Antibody variants against a bacterial HTH arsR-type domain-containing protein

The target is a bacterial HTH arsR-type domain-containing protein: MCNSNDSDVKAKFIRGFADKTRLQILQCMMDGEKTVSEIVEITQGNQSNISQHLNCLKGCGIILGRQEGKYVHYSLRNKQIEQLLTMFDVVFREVQNAVASCDKNDACLSQKGENAHDR

The starting antibody Fv has heavy (HC) and light (LC) chains, each numbered sequentially: VH: QVQLVQSGAEVKKPGSSVKVSCKASGGSSSIFMLSWVRQAPGQGLEYLGWIFSLLDTTKYNEKFKGRVTITADKSTSTAYMELSSLRSEDTAVYYCARGNNKESFSYFSFAYWGQGTMVTVSS VL: DVVMTQSPLSLPVTLGQPASISCRSSQSLVDSDGYTWLYWFQQRPGQSPRRLIYKGSVRSSGVPDRFSGSGSGTDFTLKISRVEAEDVGVYYCMQSIQKPPTFGQGTKLEIK

In silico complex, binder last:
Amino acid sequence: MCNSNDSDVKAKFIRGFADKTRLQILQCMMDGEKTVSEIVEITQGNQSNISQHLNCLKGCGIILGRQEGKYVHYSLRNKQIEQLLTMFDVVFREVQNAVASCDKNDACLSQKGENAHDR
Amino acid sequence: QVQLVQSGAEVKKPGSSVKVSCKASGGSSSIFMLSWVRQAPGQGLEYLGWIFSLLDTTKYNEKFKGRVTITADKSTSTAYMELSSLRSEDTAVYYCARGNNKESFSYFSFAYWGQGTMVTVSS
Amino acid sequence: DVVMTQSPLSLPVTLGQPASISCRSSQSLVDSDGYTWLYWFQQRPGQSPRRLIYKGSVRSSGVPDRFSGSGSGTDFTLKISRVEAEDVGVYYCMQSIQKPPTFGQGTKLEIK
Repeated sequence: MCNSNDSDVKAKFIRGFADKTRLQILQCMMDGEKTVSEIVEITQGNQSNISQHLNCLKGCGIILGRQEGKYVHYSLRNKQIEQLLTMFDVVFREVQNAVASCDKNDACLSQKGENAHDR
Repeated sequence: QVQLVQSGAEVKKPGSSVKVSCKASGGSSSIFMLSWVRQAPGQGLEYLGWIFSLLDTTKYNEKFKGRVTITADKSTSTAYMELSSLRSEDTAVYYCARGNNKESFSYFSFAYWGQGTMVTVSS
Repeated sequence: DVVMTQSPLSLPVTLGQPASISCRSSQSLVDSDGYTWLYWFQQRPGQSPRRLIYKGSVRSSGVPDRFSGSGSGTDFTLKISRVEAEDVGVYYCMQSIQKPPTFGQGTKLEIK
């Protein structure tokens, strides 16, 4: 039986943002709703790859899709998501040199925690 | 309310370059998609290109490829258009323009315009 | 590039009378979902352009209801039901269905 506490669920939510392509897609929507084609043009990305990330972001509740004919207009779920993305930038600017050169952070992201229990 | 304020008029010699600025204010001024359009005296409007400043993505009208460079400074909410190798036919008023972010398909809708910058190219 | 052709290029009108400006495109500006990629701009003497109409027929905020846009496919019309003195200027249509966006030549409206 899974034990789903607030910290586990929060970590899962935060991981939904932890992808370079997803962050770029979310930035496209900071200036209003966008279709897949518009996001592909702005990011200079691949349509299949962008569509997959959009589906994931929508499934995680981070973005919304509004159908209009054959167009889907994607937007940030709400103002709180927009404010969160803005605050990421504010804090990141303060620490970005340390983060870019942090070998420990890369190691932590690639390893299982040494305190993990047998499962 | 978005407002776009451009740099002042310029007189240039053929072969030189000009750099026109456009400062956005009001609303969400740190995030913008901005286009440049020009108008020769007594003539119609001609699109030059656009920038999405958060990702520094640019697209140019092929007619001007290689001569036009569009950049932005997000910290000052200012975009720049530089036109190089100026010719007498580049004499025009240069406008920045952007869409309304509350509208769908906004980035070529040109809901807001700067006041224009006259660039005169003469010997 | 999509060619935008306006007529007339010069339009003298009596105050209080209707005016009509035509815009024809070299290809359809209406997509398969009915979205119309056609815009109208007004440029008063000495001023920047001002968007009047987007989506072929939707008035921008602050534009008087005497301005209306209509049309379909390749043929579009801007109508002014009763011309007023402040309507003097040059009117442009523009398309954005294809890149780059392109403008018509302009129609100069004058009070005769």

All structures and binding effects are computed rather than measured.

1. HC W50Y/L55Y changes a tryptophan lying against target E41 and I42 and a leucine touching target Q24, I42 and T43. The pair probably impairs binding severely in the model. No reliable pose emerges, but tyrosine may fit poorly around target I42 at either position. The starting antibody remains the working design.

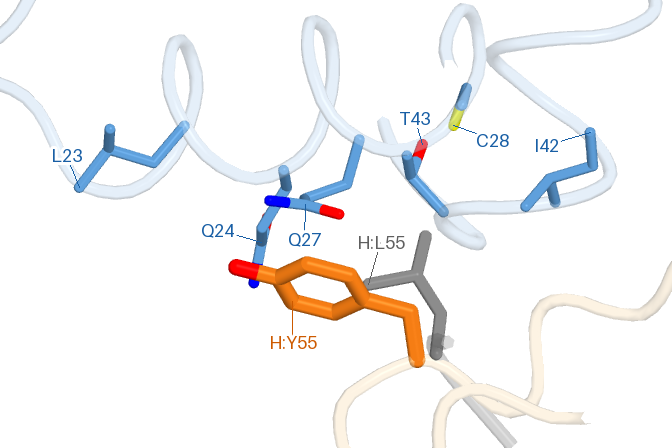
HC L55Y near target Q24, I42 and T43, with the old side chain gray, the new one orange and target residues blue. In every panel, a dashed line is a polar contact in that particular model; the text goes by what most predictions agree on, which may be fewer bonds.

2. HC L55I/R98K alters the same leucine and an arginine salt-bridged to target D31. The variant is predicted to bind the target worse and is dropped. Its placement is uncertain; since hydrophobicity and charge are conserved, side-chain shape may matter at one or both sites.

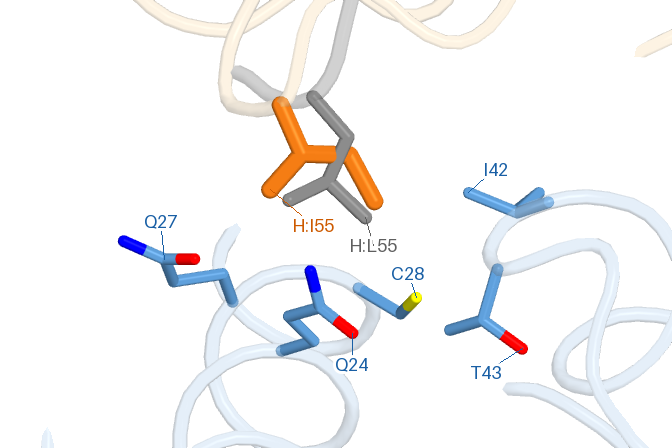
HC L55I beside target Q24, I42 and T43.

3. LC D31G/D33S replaces aspartates that hydrogen-bond to target Y71 and the target K70 backbone, respectively. The combination seems to diminish predicted affinity sharply and is set aside. The complex cannot be modelled with confidence, though smaller side chains plausibly loosen the hold on this target segment.

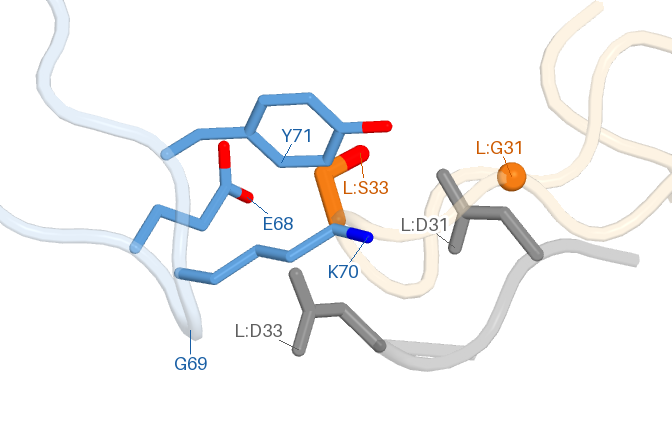
LC D31G/D33S, overlaid on the earlier pose, near target G69, K70 and Y71.

4. LC S32E/K99I changes a serine grazing target K70 and a lysine salt-bridged to target E41. Once these mutations are introduced, the modelled interaction weakens greatly, and neither is kept. There is no dependable structure, but isoleucine cannot pair with the charge of target E41, which may contribute.

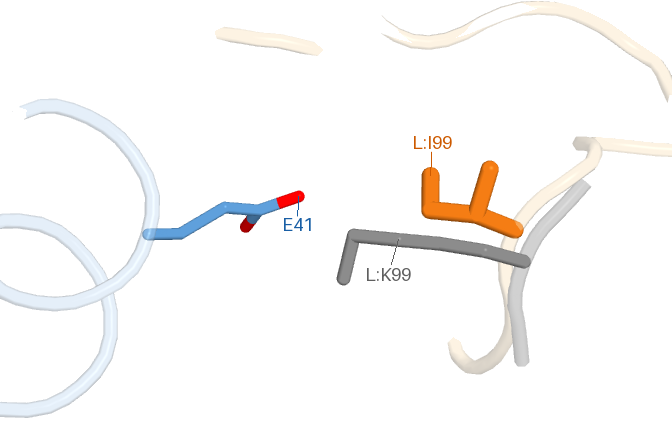
LC K99I, overlaid on the earlier pose, beside target E41.

5. HC F105K/Y107H replaces a phenylalanine resting on target T35, Y71 and H73, and a tyrosine that touches target E38 and hydrogen-bonds to E41. The pair probably makes little difference to predicted binding and is not adopted. HC K105 only brushes the target, while HC H107 hydrogen-bonds to target K34 and E38. These bonds may offset the reduced packing and the loss of hydrogen bonds elsewhere to target R66 and Y71.

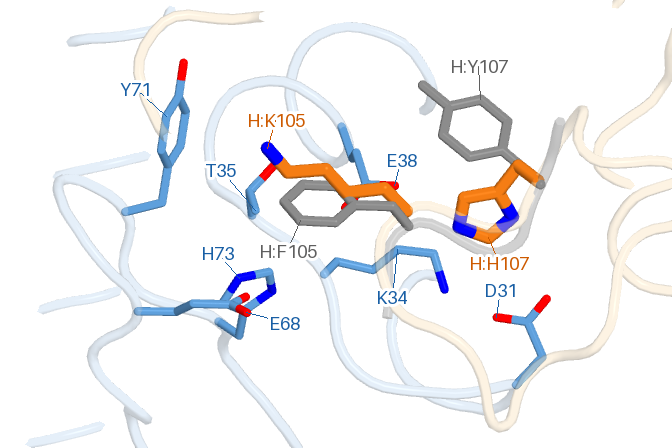
HC F105K/Y107H among target K34, T35, E38, Y71 and H73.

6. HC F105E/LC S32Y changes that phenylalanine and the serine near target K70. The variant is expected to bind the target far worse and is discarded. No trustworthy pose results. Glutamate might be repelled by target E38 and E68, although the bulky tyrosine could also be responsible.

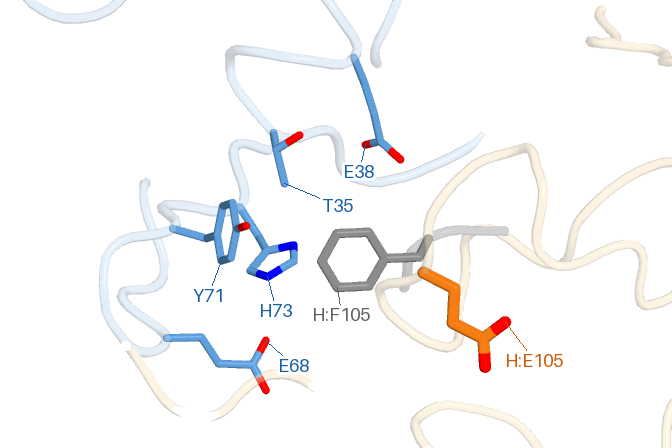
HC F105E near target E38, E68, Y71 and H73.

7. HC K59D/F105L alters a lysine in marginal contact with target E41 and Q44, along with the same phenylalanine. Together they seem to diminish computed affinity greatly, so the working design stands. The geometry is unresolved; an acid near target E41, the missing aromatic ring, or both could be at fault.

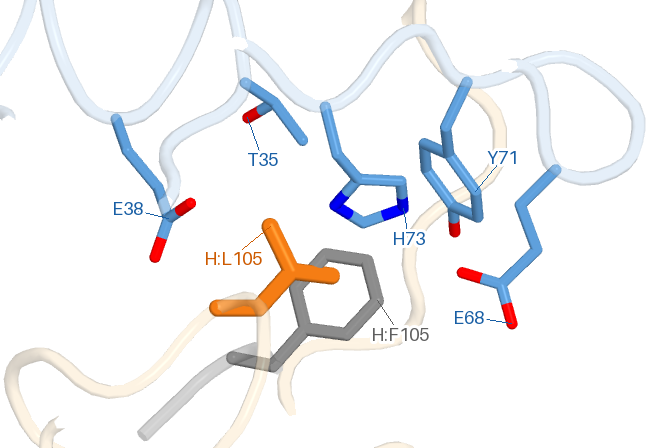
HC F105L beside target T35, Y71 and H73.

8. LC D33Y replaces the aspartate that lies along target G69, K70 and Y71 and bonds to the K70 backbone. Once it is introduced, the predicted interaction strengthens, and this becomes the working design. LC Y33 gives up the hydrogen bond and rests against target K70 and Y71. Its ring probably suits the lysine's aliphatic stem and the neighbouring aromatic surface.

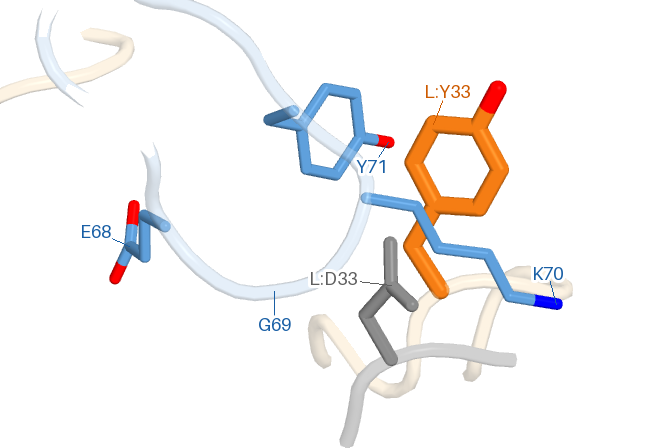
LC D33Y beside target G69, K70 and Y71.

9. HC W50K/L55I changes the tryptophan over target E41 and I42 and the leucine now touching target Q24, Q27 and T43. The pair probably impairs modelled binding severely and is rejected. No pose is secure, but the cost may exceed that of design 2, which shares HC L55I, because lysine lacks tryptophan's broad packing face.

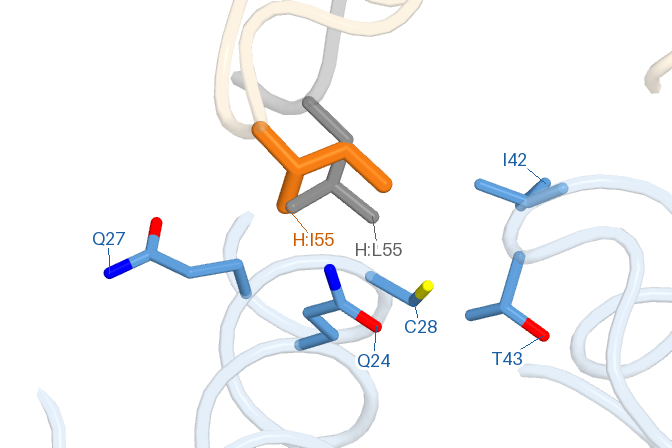
HC L55I near target Q24, Q27 and T43.

10. HC F105H alone replaces the ring contacting target T35, E38, Y71 and H73. The variant is predicted to bind about as well, and the working design is unchanged. Histidine stays against target Y71 and H73 and hydrogen-bonds to E68, perhaps compensating for reduced packing. Elsewhere, target D31 loses its salt bridge to HC R98, while its backbone gains a hydrogen bond from HC N101.

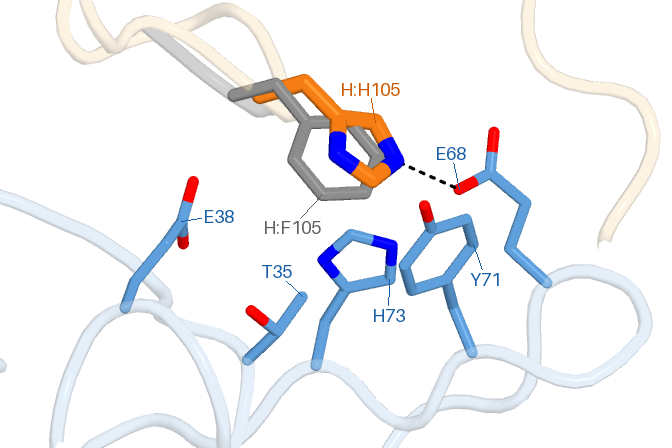
HC F105H among target E68, Y71 and H73.

11. LC Y33D/K99L returns the tyrosine on target K70 and Y71 to aspartate and removes the lysine paired with target E41. This seems to diminish predicted affinity sharply and is not carried forward. The new contacts are uncertain, but the loss appears larger than the gain in design 8, suggesting that LC K99L carries its own cost.

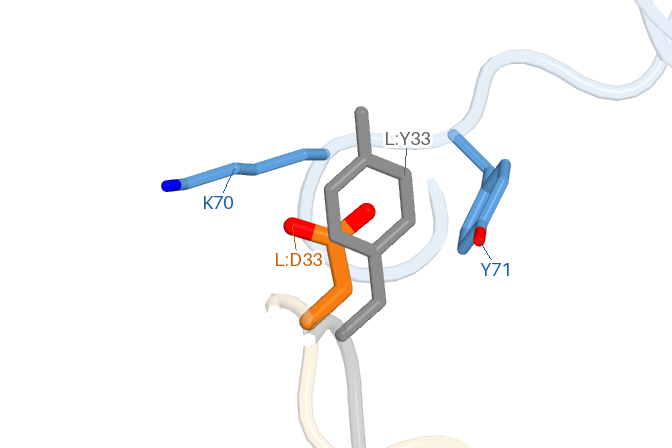
LC Y33D beside target K70 and Y71.

12. HC T57V/LC D31R replaces a threonine hydrogen-bonded to the target I42 backbone and an aspartate hydrogen-bonded to target Y71. Once both are introduced, the computed interaction weakens greatly, and they are dropped. No convincing complex is obtained. Valine's lack of a hydroxyl, or arginine's bulk and opposite charge, could explain the result.

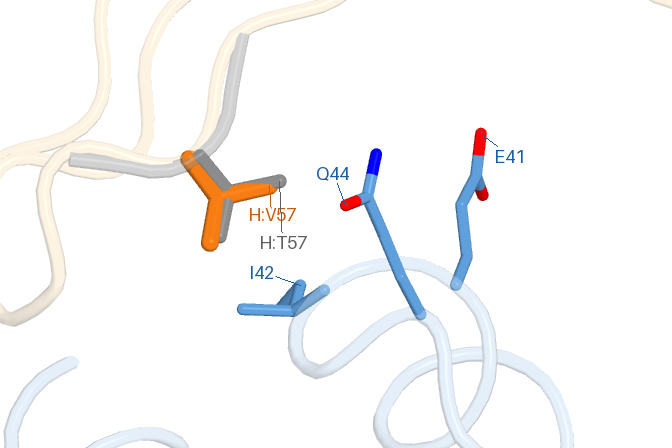
HC T57V, overlaid on the earlier pose, near target E41, I42 and Q44.

13. HC N101R/Y107L changes an asparagine hydrogen-bonded to target D31 and a tyrosine now lying on target E41 and I42. The pair probably improves binding, according to the model, and joins the working design. HC R101 stays against target D31 and hydrogen-bonds to the target M30 backbone, while HC L107 contacts target E38 and I42. Positive charge near an acid and compact nonpolar packing may both help, but their effects are not separated.

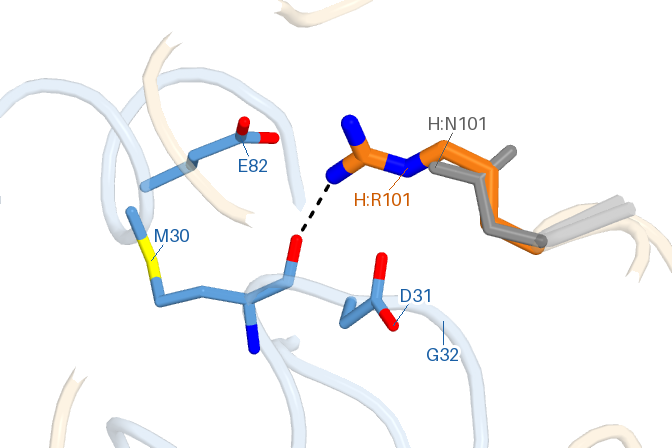
HC N101R near target M30, D31 and E82.

14. HC M33F/F105H replaces a methionine skimming target D31 and the phenylalanine on target T35, Y71 and H73. The variant is predicted to bind the target better and becomes the working design. HC F33 meets target I42, and HC H105 again bonds to target E68. Hydrogen bonds appear elsewhere to target E38, E41 and Q44, although LC K99 loses its salt bridge. Since HC F105H alone is roughly neutral in design 10, packing by HC F33 may drive the gain, but the backgrounds differ and the mutations could cooperate.

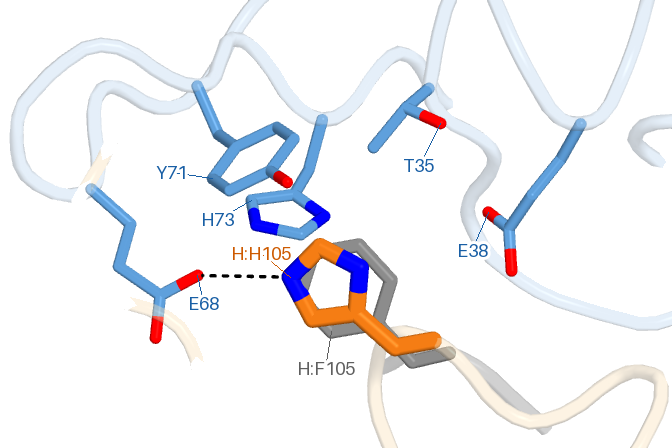
HC F105H near target T35, E68, Y71 and H73.

15. HC L55V/L107H changes one leucine touching target Q24 and Q27 and another spanning target K34, E38, E41 and I42. The pair seems to diminish predicted affinity and is not retained. HC V55 touches target Q24 and I42, and HC H107 hydrogen-bonds to target K34 and E41. However, HC W50 and HC K59 lose their polar bonds to target E41, and the tryptophan leaves target I42. These losses may outweigh the gains, though neither mutation can be singled out.

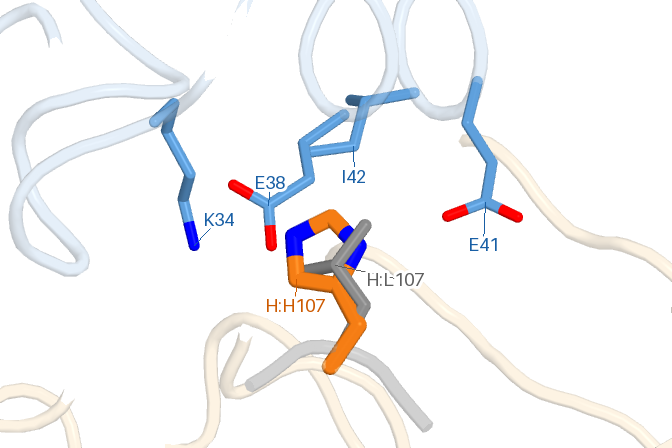
HC L107H among target K34, E38, E41 and I42.

The best overall is design 14, carrying HC M33F/N101R/F105H/Y107L and LC D33Y, and predicted to bind far better than the start: VH: QVQLVQSGAEVKKPGSSVKVSCKASGGSSSIFFLSWVRQAPGQGLEYLGWIFSLLDTTKYNEKFKGRVTITADKSTSTAYMELSSLRSEDTAVYYCARGNRKESHSLFSFAYWGQGTMVTVSS VL: DVVMTQSPLSLPVTLGQPASISCRSSQSLVDSYGYTWLYWFQQRPGQSPRRLIYKGSVRSSGVPDRFSGSGSGTDFTLKISRVEAEDVGVYYCMQSIQKPPTFGQGTKLEIK

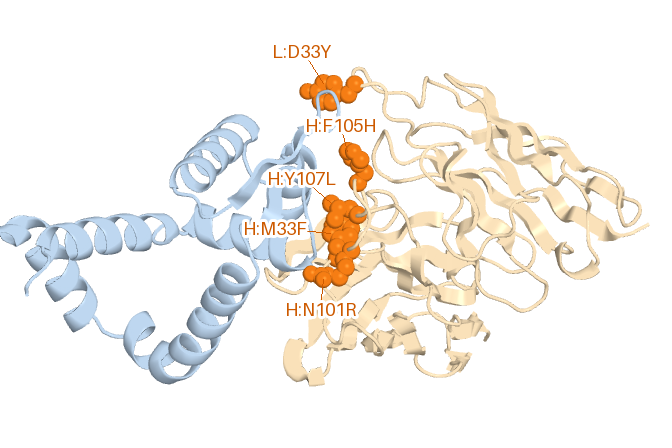
The final complex, with the target pale blue, the binder pale orange and side chains that differ from the start as orange spheres.

The predictions favor nonpolar packing against the target's helices. Aromatic HC F33, HC W50 and HC F52 join HC L107 around target I42, while leucines at HC 54 and 55 meet target Q27. Around this patch they favor basic partners for the target's acids, with HC R98 and HC R101 at target D31 and HC K59 at target E41. Small hydroxyl side chains add hydrogen bonds, from HC T57 to the target I42 backbone and from HC S104 to target E33 and R66.

Near target Y71, the models favor rings: tyrosine at LC 33, the only gain traced to a single mutation, and either histidine or phenylalanine at HC 105, with LC D31 supplying a hydrogen bond. They argue against replacing HC W50, HC L55, HC T57, LC D31 or LC K99, and against placing acids at HC 59 or 105. These cautions all rest on paired mutations, so each residue's share of the predicted loss remains uncertain.